# Recognition of a DUF3786 protein by a nanobody

The site on this bacterial DUF3786 domain-containing protein posed a problem of mixed chemistry. Aliphatic and aromatic side chains from its helices lay beside a glutamate, with arginines and a lysine nearby. Covering nonpolar surface is generally favorable, but taking water from a charged group is costly unless new partners replace it, and a binder here faced both at once.

Target sequence: MSMQQAPVFEETYQRYLVKLREIDIFARAELLGVGREEGILRVPLYGRQYHVSYDGITDPTGAEATPAVRVVLCRYLLTCPDELPPLSERLVTYREFKDAGPLVSYFTANTNKIIETTFAGQIPLLLQRAERLGGVRLDSTTHDLSLQFAALPRIPVLLNFNDRDDLFAASASVLYRASAEVFLDMESLAITGTLLAGRLIRP

Starting nanobody: QVQLQESGGGLVQAGGSLRLSCAASGSTEVIDIWGWYRQAPGKQREFVAISALLIIDYAGSVKGRFTISRDNAKNTVYLQMNSLEPEDTAVYYCNVYQDFRPYWGQGTQVTVSA

Predicted complex (target, then binder):
């Protein structure tokens, strides 16, 4: 992901903060599954607790969150539905979302392919990295490794990984609940995928 | 009802450059995603470049040669096309998404001669 347009991103982020100040973000805490303190929401993203206020978003060290995190968290707060959608067992790939089309190639290249190439032959490492992000191993009879993450409290992410063998290269599949589009737009959903891959591969 | 107007197409020799523009009108909200697509004769429309809020991406065949940029104040997206090749000959379409709806321009012809 390129961040070479920093002044444009800052202008966009400030507009998001303006929109956030027009609503009561603290009233949305319970529905979105986030913690609240006086003046601050505590929002977990892949196991890291970010502090969100009307003045900005900071990471656990107190530093300003990265642009990717700021966009995702702003969208999560701005696109809050009136009520929780029914929990569905239906899982979908990113491609299957109605409006994902323009970003499908980006998602595949920067999420699925990154995980496949980095962790081929490296299942123990993938599991170690996943646990660092709050990922938990699921039982599976069809995948070499199945992992569930909470990108956000209402956005679980499932990673199914099959290691390489004599016939096939490694494959990674990243799945969302179909209801994820209620909480995030397609760019923010794509960013949750690239954040997963980027944080998994970091030593 | 977003309306798109492309401009800047034309005839250019191989190795040359063109800059396409696409202006949007009829929207009171910020456009979420801007894109460029192209269609060569007898082929399906293919992705060229996308500019969302944070994500900028390109088709592999144009990466390094084409640059997408946007000016939100003017509701305009640009495609700077450098090192043009005859294989870049196509009608280039501007595309936007707003409120999960796609809108398409009418296209501008780019012809690259050998």
């Amino acid at each position: 992901m390129s961040m070479q347009q920093a002044p444009v991103f800052e202008e966009t982020y400030q507009r998001y903060l303006v929109k956030l100040r027009e609503i009561d973000i603290f009233a949305r805490a319970e529905l979105l599954g986030v913690g609240r303190e006086e003046g601050i929401l505590r929002v977990p993203l892949y196991g890291r607790q970010y502090h969100v206020s009307y003045d900005g978003i900071t990471d656990p060290t107190g530093a300003e969150a990265t642009p990717a995190v700021r966009v995702v968290l702003c969208r999560y707060l701005l696109t809050c539905p009136d009520e929780l959608p029914p929990l569905s067992e239906r899982l979908v790939t990113y491609r299957e979302f109605k409006d994902a089309g323009p970003l499908v190639s980006y998602f595949t290249a920067n999420t699925n392919k990154i995980i496949e190439t980095t962790f081929a032959g490296q299942i123990p490492l993938l599991l170690q990295r996943a646990e660092r992000l709050g990922g938990v191993r699921l039982d599976s009879t069809t995948h070499d490794l199945s992992l569930q993450f909470a990108a956000l409290p209402r956005i679980p992410v499932l990673l199914n990984f099959n290691d390489r063998d004599d016939l096939f290269a490694a494959s990674a599949s990243v799945l969302y609940r179909a209801s994820a589009e209620v909480f995030l737009d397609m760019e923010s959903l794509a960013i949750t995928g690239t954040l997963l891959a980027g944080r998994l591969i970091r030593p | 009802q977003v309306q798109l107007q492309e401009s800047g197409g034309g005839l250019v020799q191989a190795g040359g450059s063109l800059r396409l523009s696409c202006a949007a009108s009829g929207s009171t909200e910020v456009i979420d995603i801007w894109g460029w697509y192209r269609q060569a004769p007898g082929k399906q429309r293919e992705f060229v470049a996308i500019s969302a809020l944070l994500i900028i991406d390109y088709a592999g065949s144009v990466k390094g040669r084409f640059t997408i940029s946007r000016d939100n104040a003017k509701n305009t997206v640009y495609l700077q096309m450098n090192s043009l090749e005859p294989e870049d000959t196509a009608v280039y379409y501007c595309n936007v998404y707003q409120d999960f709806r796609p809108y398409w321009g009418q296209g501008t012809q780019v012809t690259v001669s050998a």

Residues are numbered sequentially along each chain, not by an antibody convention. All structures and effects on binding were computed, so they are plausible estimates and not measurements.

The starting nanobody engaged mainly through CDR2. Its L53 lay against target T12 and Y16, its L54 against target F9, P67, V71 and I191, and its I55 against target L103, Y106 and E187. The backbone of this stretch hydrogen-bonded to target E187. Each candidate was made from, and compared with, the best design so far, called the working design.

## 1. L54W/Y97V

At first pass, L54W/Y97V seemed to hurt predicted binding. Binder L54 had occupied the nonpolar patch around target F9 and V71, while Y97 in CDR3 had rested on target P102. The candidate could not be placed reliably and was dropped. Tryptophan may have been too bulky, but its effect could not be separated from the loss of the tyrosine ring.

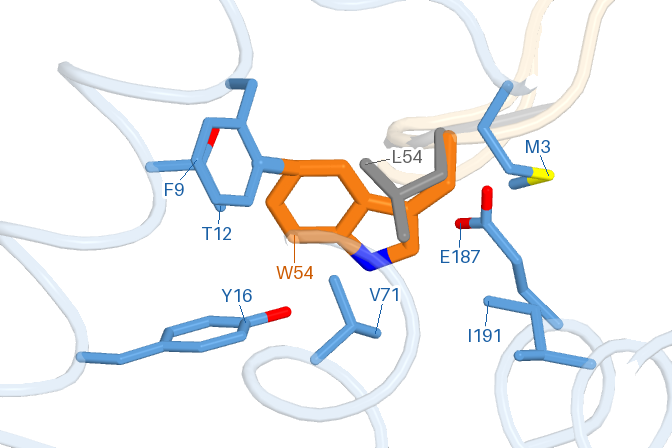
L54W near target F9, V71 and I191, with the old side chain gray, the new one orange and target residues blue. Only one of the repeated predictions is pictured each time, with dashes for its possible hydrogen bonds; the description keeps to bonds found in a majority of the models.

## 2. I50D/L54I/I55V

When I50D/L54I/I55V was introduced into the working design, predicted binding weakened. Binder I50 had covered target P102 and L103, a surface offering little to a carboxylate. The other mutations reshaped or shortened nearby nonpolar side chains in CDR2. No dependable pose emerged to show which mattered, and none was kept.

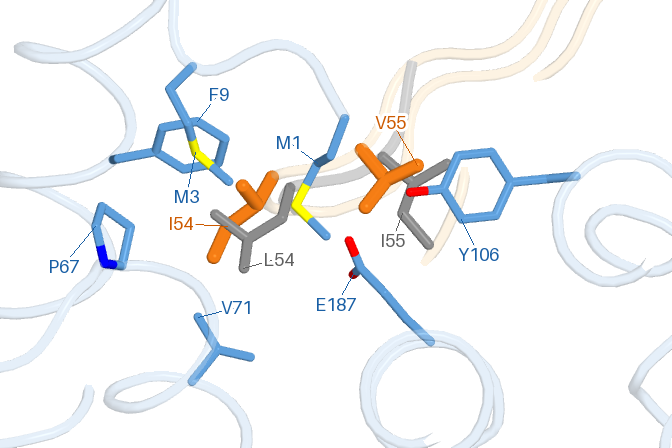
L54I and I55V laid onto the earlier pose, near target F9, P67, V71 and Y106.

## 3. A52S

The computed verdict on A52S was neutral for binding. Alanine at this CDR2 position had touched target E187. Serine kept that contact, hydrogen-bonded to the glutamate and made a backbone hydrogen bond to target Q5. However, binder I55 lost its backbone bond to target E187, which may have offset the gains. Alanine stayed.

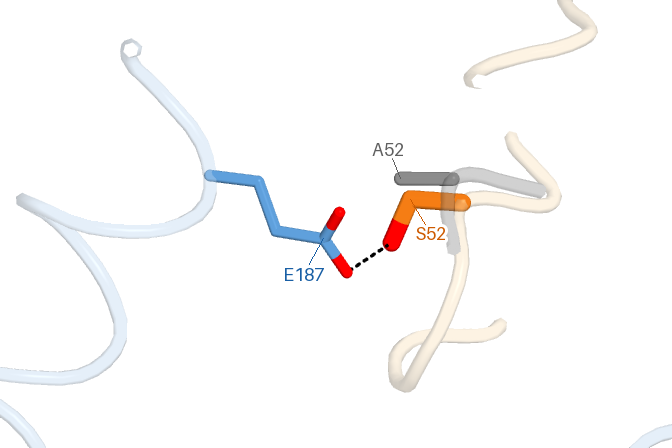
A52S beside target E187.

## 4. I56T

I56T appeared to make little difference to predicted binding. Binder I56 had leaned on target Q5, and threonine hydrogen-bonded to it instead. Elsewhere, binder E29 gained a salt bridge to target K19. Glutamine offers both methylene groups and an amide, which may explain why either partner served. The mutation was not retained.

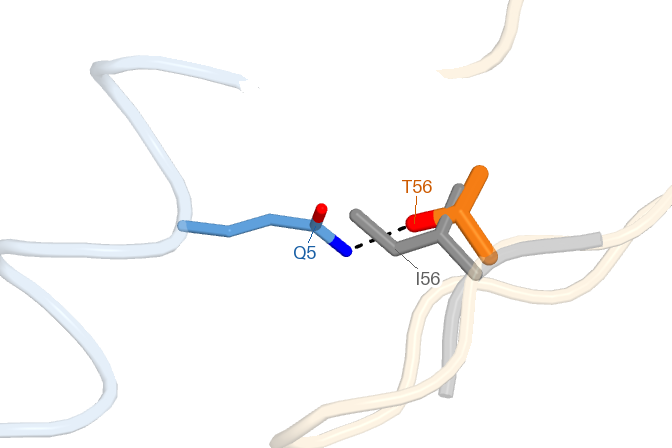
I56T beside target Q5.

## 5. L54P/I55T/F100W

With L54P/I55T/F100W in the working design, modelled binding was weaker. Binder L54 and I55 had supplied nonpolar contacts and backbone bonds to target E187, while F100 in CDR3 had touched target D99. Proline removes a backbone NH and threonine adds polarity, so either could have disturbed CDR2, and the larger tryptophan may also have contributed. The pose was uncertain, and the candidate was discarded.

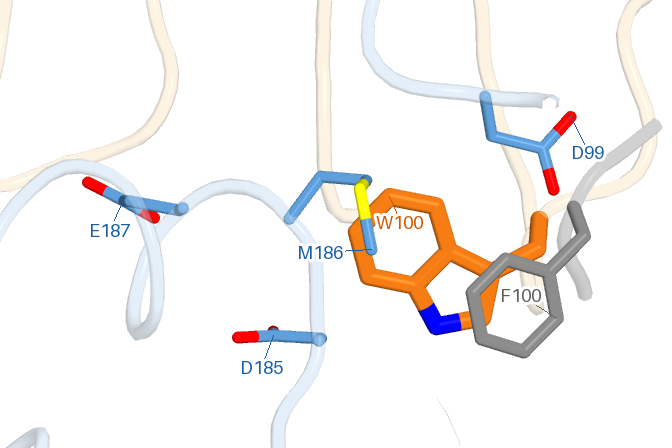
F100W laid onto the earlier pose, near target D99, D185, M186 and E187.

## 6. L53I/Y97S

The computed verdict on L53I/Y97S was strongly stabilizing for binding. Isoleucine at binder position 53 kept leucine's contacts with target T12, Y16 and E187, reached target F9 and added a backbone hydrogen bond to target Q5. Binder S97 had no persistent target partner, but framework F47 now met target P102, where the tyrosine had rested. Binder A52 also gained a backbone bond to target Q5, and binder E29 paired with target K19.

Beta-branching may have settled CDR2 against the helices, or removing tyrosine may have allowed a closer fit. Neither mutation was tested alone, and both were carried forward.

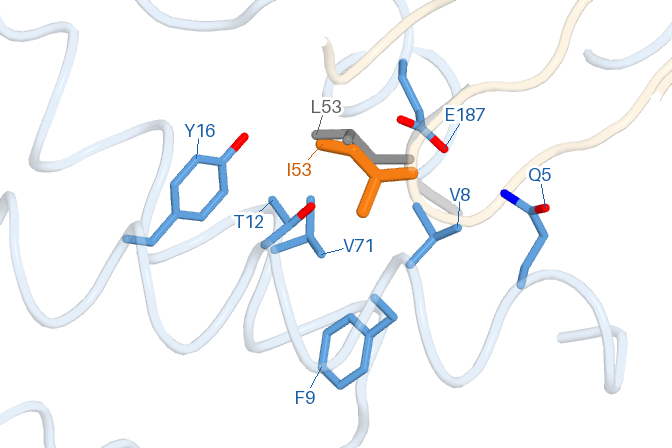
L53I among target Q5, F9, T12, Y16 and E187.

## 7. D32E/A52G/L54I

D32E/A52G/L54I seemed binding-neutral in the prediction. In CDR1, lengthening D32 moved its salt bridge from target R15 to R75. Binder G52 kept the backbone bond to target Q5 but lost alanine's contact with target E187. Binder I54 held most of leucine's patch, giving up target M1 and A68. An isomer of leucine thus appeared tolerable here, at least in this company, but the working design was unchanged.

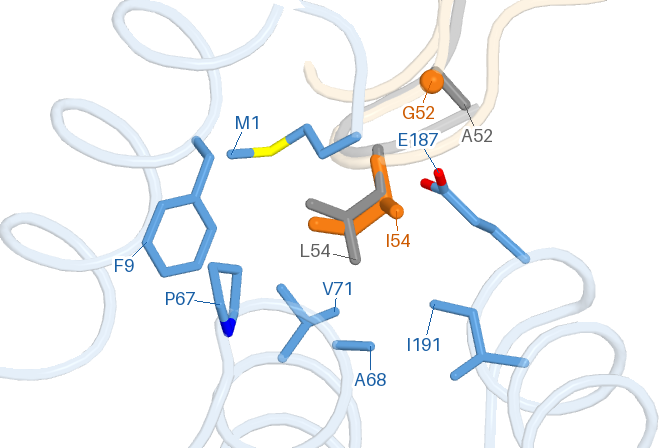
L54I and A52G near target F9, P67, V71, E187 and I191.

## 8. I53R/I56Y

When I53R/I56Y was introduced, predicted binding was left essentially unchanged. Binder R53 gave up target F9 and Q5, but formed salt bridges with target D185 and E187 and hydrogen bonds with target Y16 and S188. It also approached the like charge of target R75. Binder Y56 touched target S2 in place of Q4 and Q5. Repulsion, desolvation and lost contacts may have cancelled the new polar bonds. Neither mutation was kept.

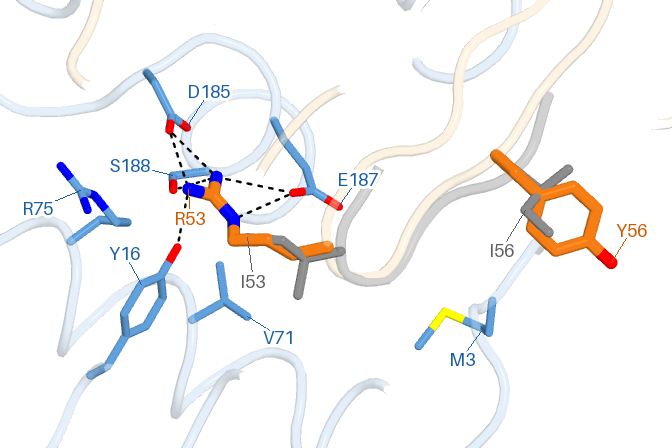
I53R and I56Y, with target Y16, R75, D185, E187 and S188.

## 9. A52S

On the working design that carried L53I/Y97S, the computed verdict on A52S was destabilizing for binding. Serine again hydrogen-bonded to target E187, and binder S51 gained a bond to target Q5. This time alanine already had the backbone bond to target Q5, so serine had less to add. The contacts did not explain an actual decline, however. The candidate was set aside.

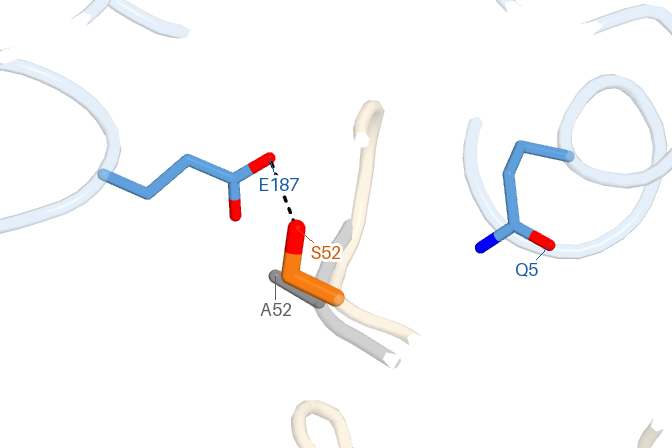
A52S with target Q5 and E187.

## 10. E29S/D32E/A52S

E29S/D32E/A52S seemed to help predicted binding. In CDR1, position 29 exchanged a salt bridge with target K19 for a hydrogen bond and packing with target R15. Binder D32 had paired with that arginine, whereas the longer E32 reached target R75, lay against target T12 and Y16, and hydrogen-bonded to the tyrosine. Binder S52 bonded to target E187, and binder F100 moved from target D185 to L78.

D32E and A52S had each appeared before without benefit, so the gain may have come from E29S or from the combination. All three entered the working design.

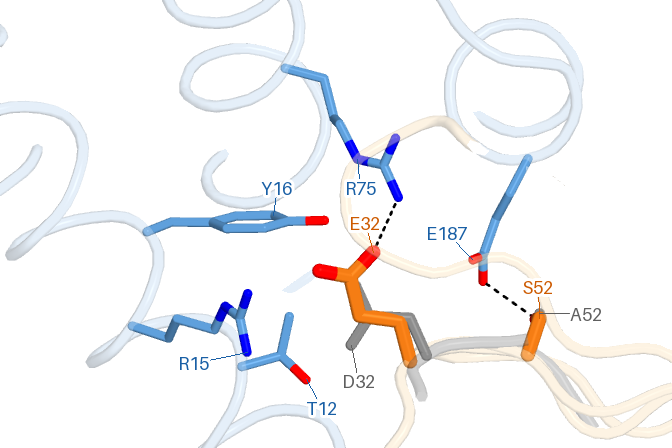
D32E and A52S among target T12, R15, Y16, R75 and E187.

## 11. I33T/Q98H

When I33T/Q98H was added to the working design, predicted binding improved. Before and after mutation, binder position 33 in CDR1 only grazed target E187, and position 98 in CDR3 only grazed target R15. These marginal contacts did not account for the gain. Both mutations were retained.

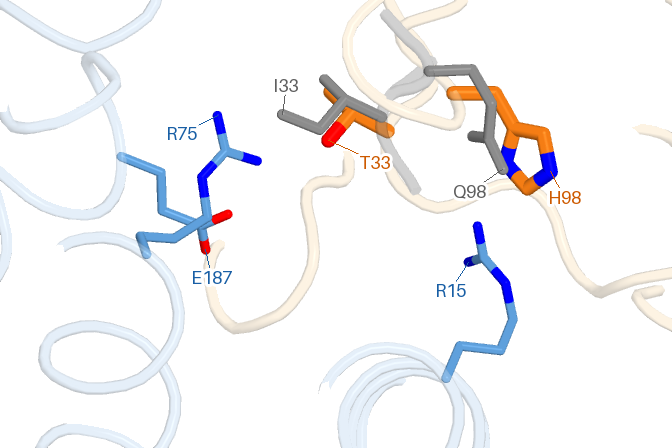
I33T and Q98H near target R15, R75 and E187.

## 12. I53L/I55D

The computed verdict on I53L/I55D was strongly destabilizing for binding. The nanobody shifted, and both residues left their former partners. Binder L53 merely brushed target G134 and V136, and binder D55 scarcely reached target Q49.

Leucine at position 53 had been compatible with the starting pose. Aspartate at 55 would have put a negative charge beside target L103, Y106 and the acidic E187, a plausible but unisolated cause of the displacement. The candidate was rejected.

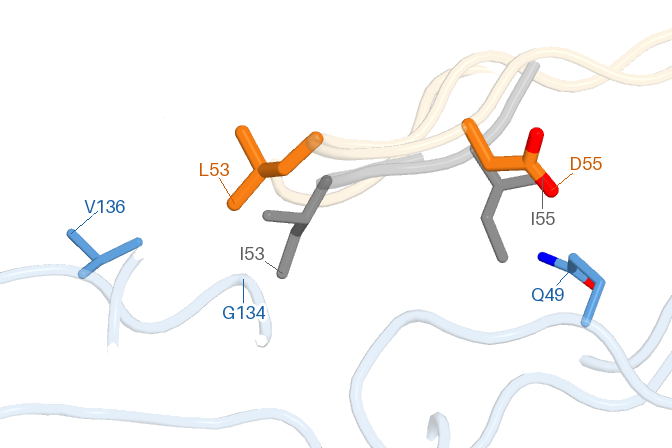
I53L and I55D near target Q49, G134 and V136, with the old binder laid onto the new pose.

## 13. L54V/I56Y

L54V/I56Y appeared to hurt predicted binding severely. Binder V54 touched target P67, A68 and I191, but lost leucine's contacts with target M1, F9 and V71 and its backbone bond to target E187. Binder I53 also lost its backbone bond to that glutamate. Where binder I56 had rested on target Q4 and Q5, tyrosine only skimmed the latter. Valine may have been too short to seat the loop, although tyrosine could have shared the blame. Neither was kept.

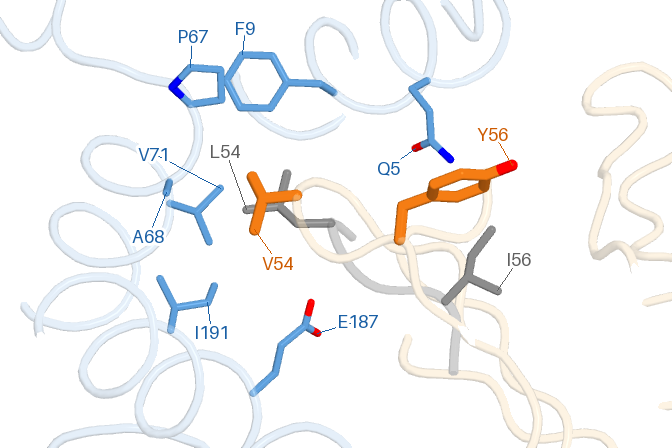
L54V and I56Y near target Q5, F9, P67, A68, V71 and I191.

## 14. L54F/I55S

When L54F/I55S was introduced, modelled binding was greatly weakened. No reliable complex was obtained, so new contacts could not be assigned. A rigid ring may have fitted poorly where binder L54 had met target F9, P67 and V71, and serine could hardly replace isoleucine's nonpolar surface against target L103 and Y106. The working design stood.

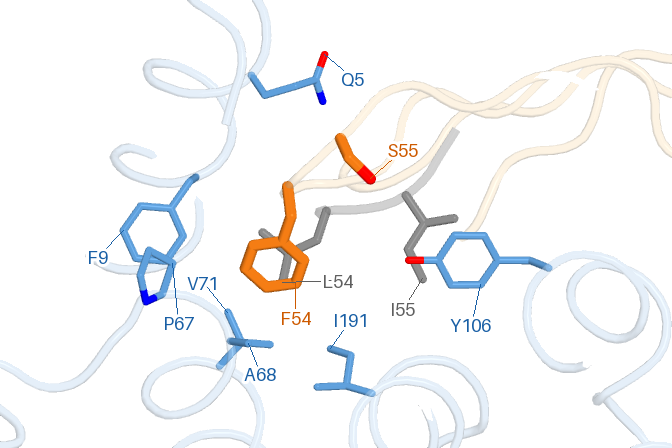
L54F and I55S with target F9, P67, V71, Y106 and I191.

## 15. D57N

The computed verdict on D57N was stabilizing for binding. In CDR2, D57 had lain against target Y106 and hydrogen-bonded to its backbone. Asparagine bonded instead to target S105 and the backbone of target P102. A proline backbone offers only an acceptor, which an amide can satisfy and a carboxylate cannot. This probably contributed to the gain, which came even though binder D99 lost a salt bridge to target R15. The mutation was kept.

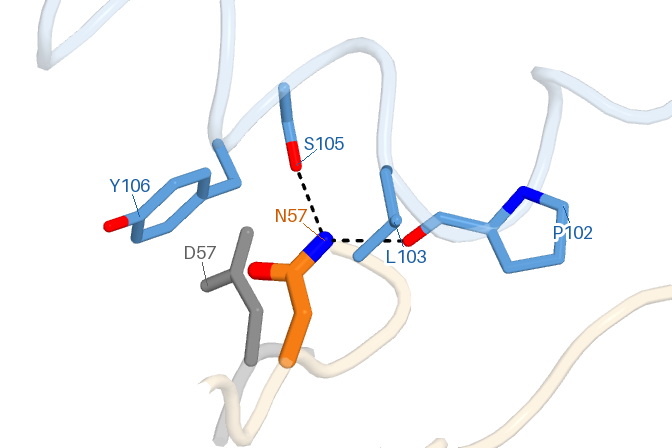
D57N beside target P102, L103, S105 and Y106.

## The resulting design

The best design carried E29S/D32E/I33T/A52S/L53I/D57N/Y97S/Q98H and was predicted to bind far better than the starting nanobody.

Final sequence: QVQLQESGGGLVQAGGSLRLSCAASGSTSVIETWGWYRQAPGKQREFVAISSILIINYAGSVKGRFTISRDNAKNTVYLQMNSLEPEDTAVYYCNVSHDFRPYWGQGTQVTVSA

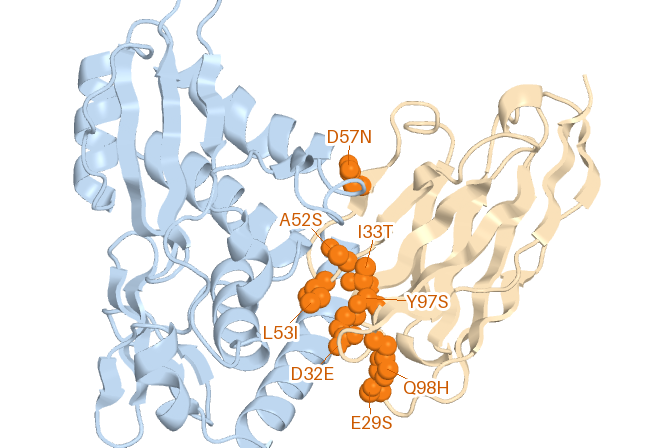
The final complex, with the target pale blue, the binder pale orange and side chains that differ from the start as orange spheres.

## What the target asked of a binder

The predictions favored an interface carried by binder positions 53 to 55, whose aliphatic side chains covered nonpolar surface while their backbone satisfied target E187. The preferred set was isoleucine at 53 against target F9, T12 and Y16, leucine at 54 against target F9, P67 and V71, and isoleucine at 55 against target L103 and Y106. Arginine at 53 and isoleucine at 54 were each tolerated in one combination, without gain.

Around this core, the predictions favored a neutral hydrogen-bond donor, asparagine, at binder position 57, and accepted isoleucine or threonine at 56. Binder S29, E32 and S52 helped as a group, as did T33 with H98, and S97 arrived together with I53. Serine at 52 alone was neutral or harmful despite its added hydrogen bonding.

The predictions disfavored every candidate that put an aromatic residue, proline or valine at binder position 54, a smaller or polar residue at 55, or aspartate at 50. Those mutations always came with others, so individual blame remained uncertain, but the pattern argued for preserving the size and aliphatic character of this stretch of CDR2.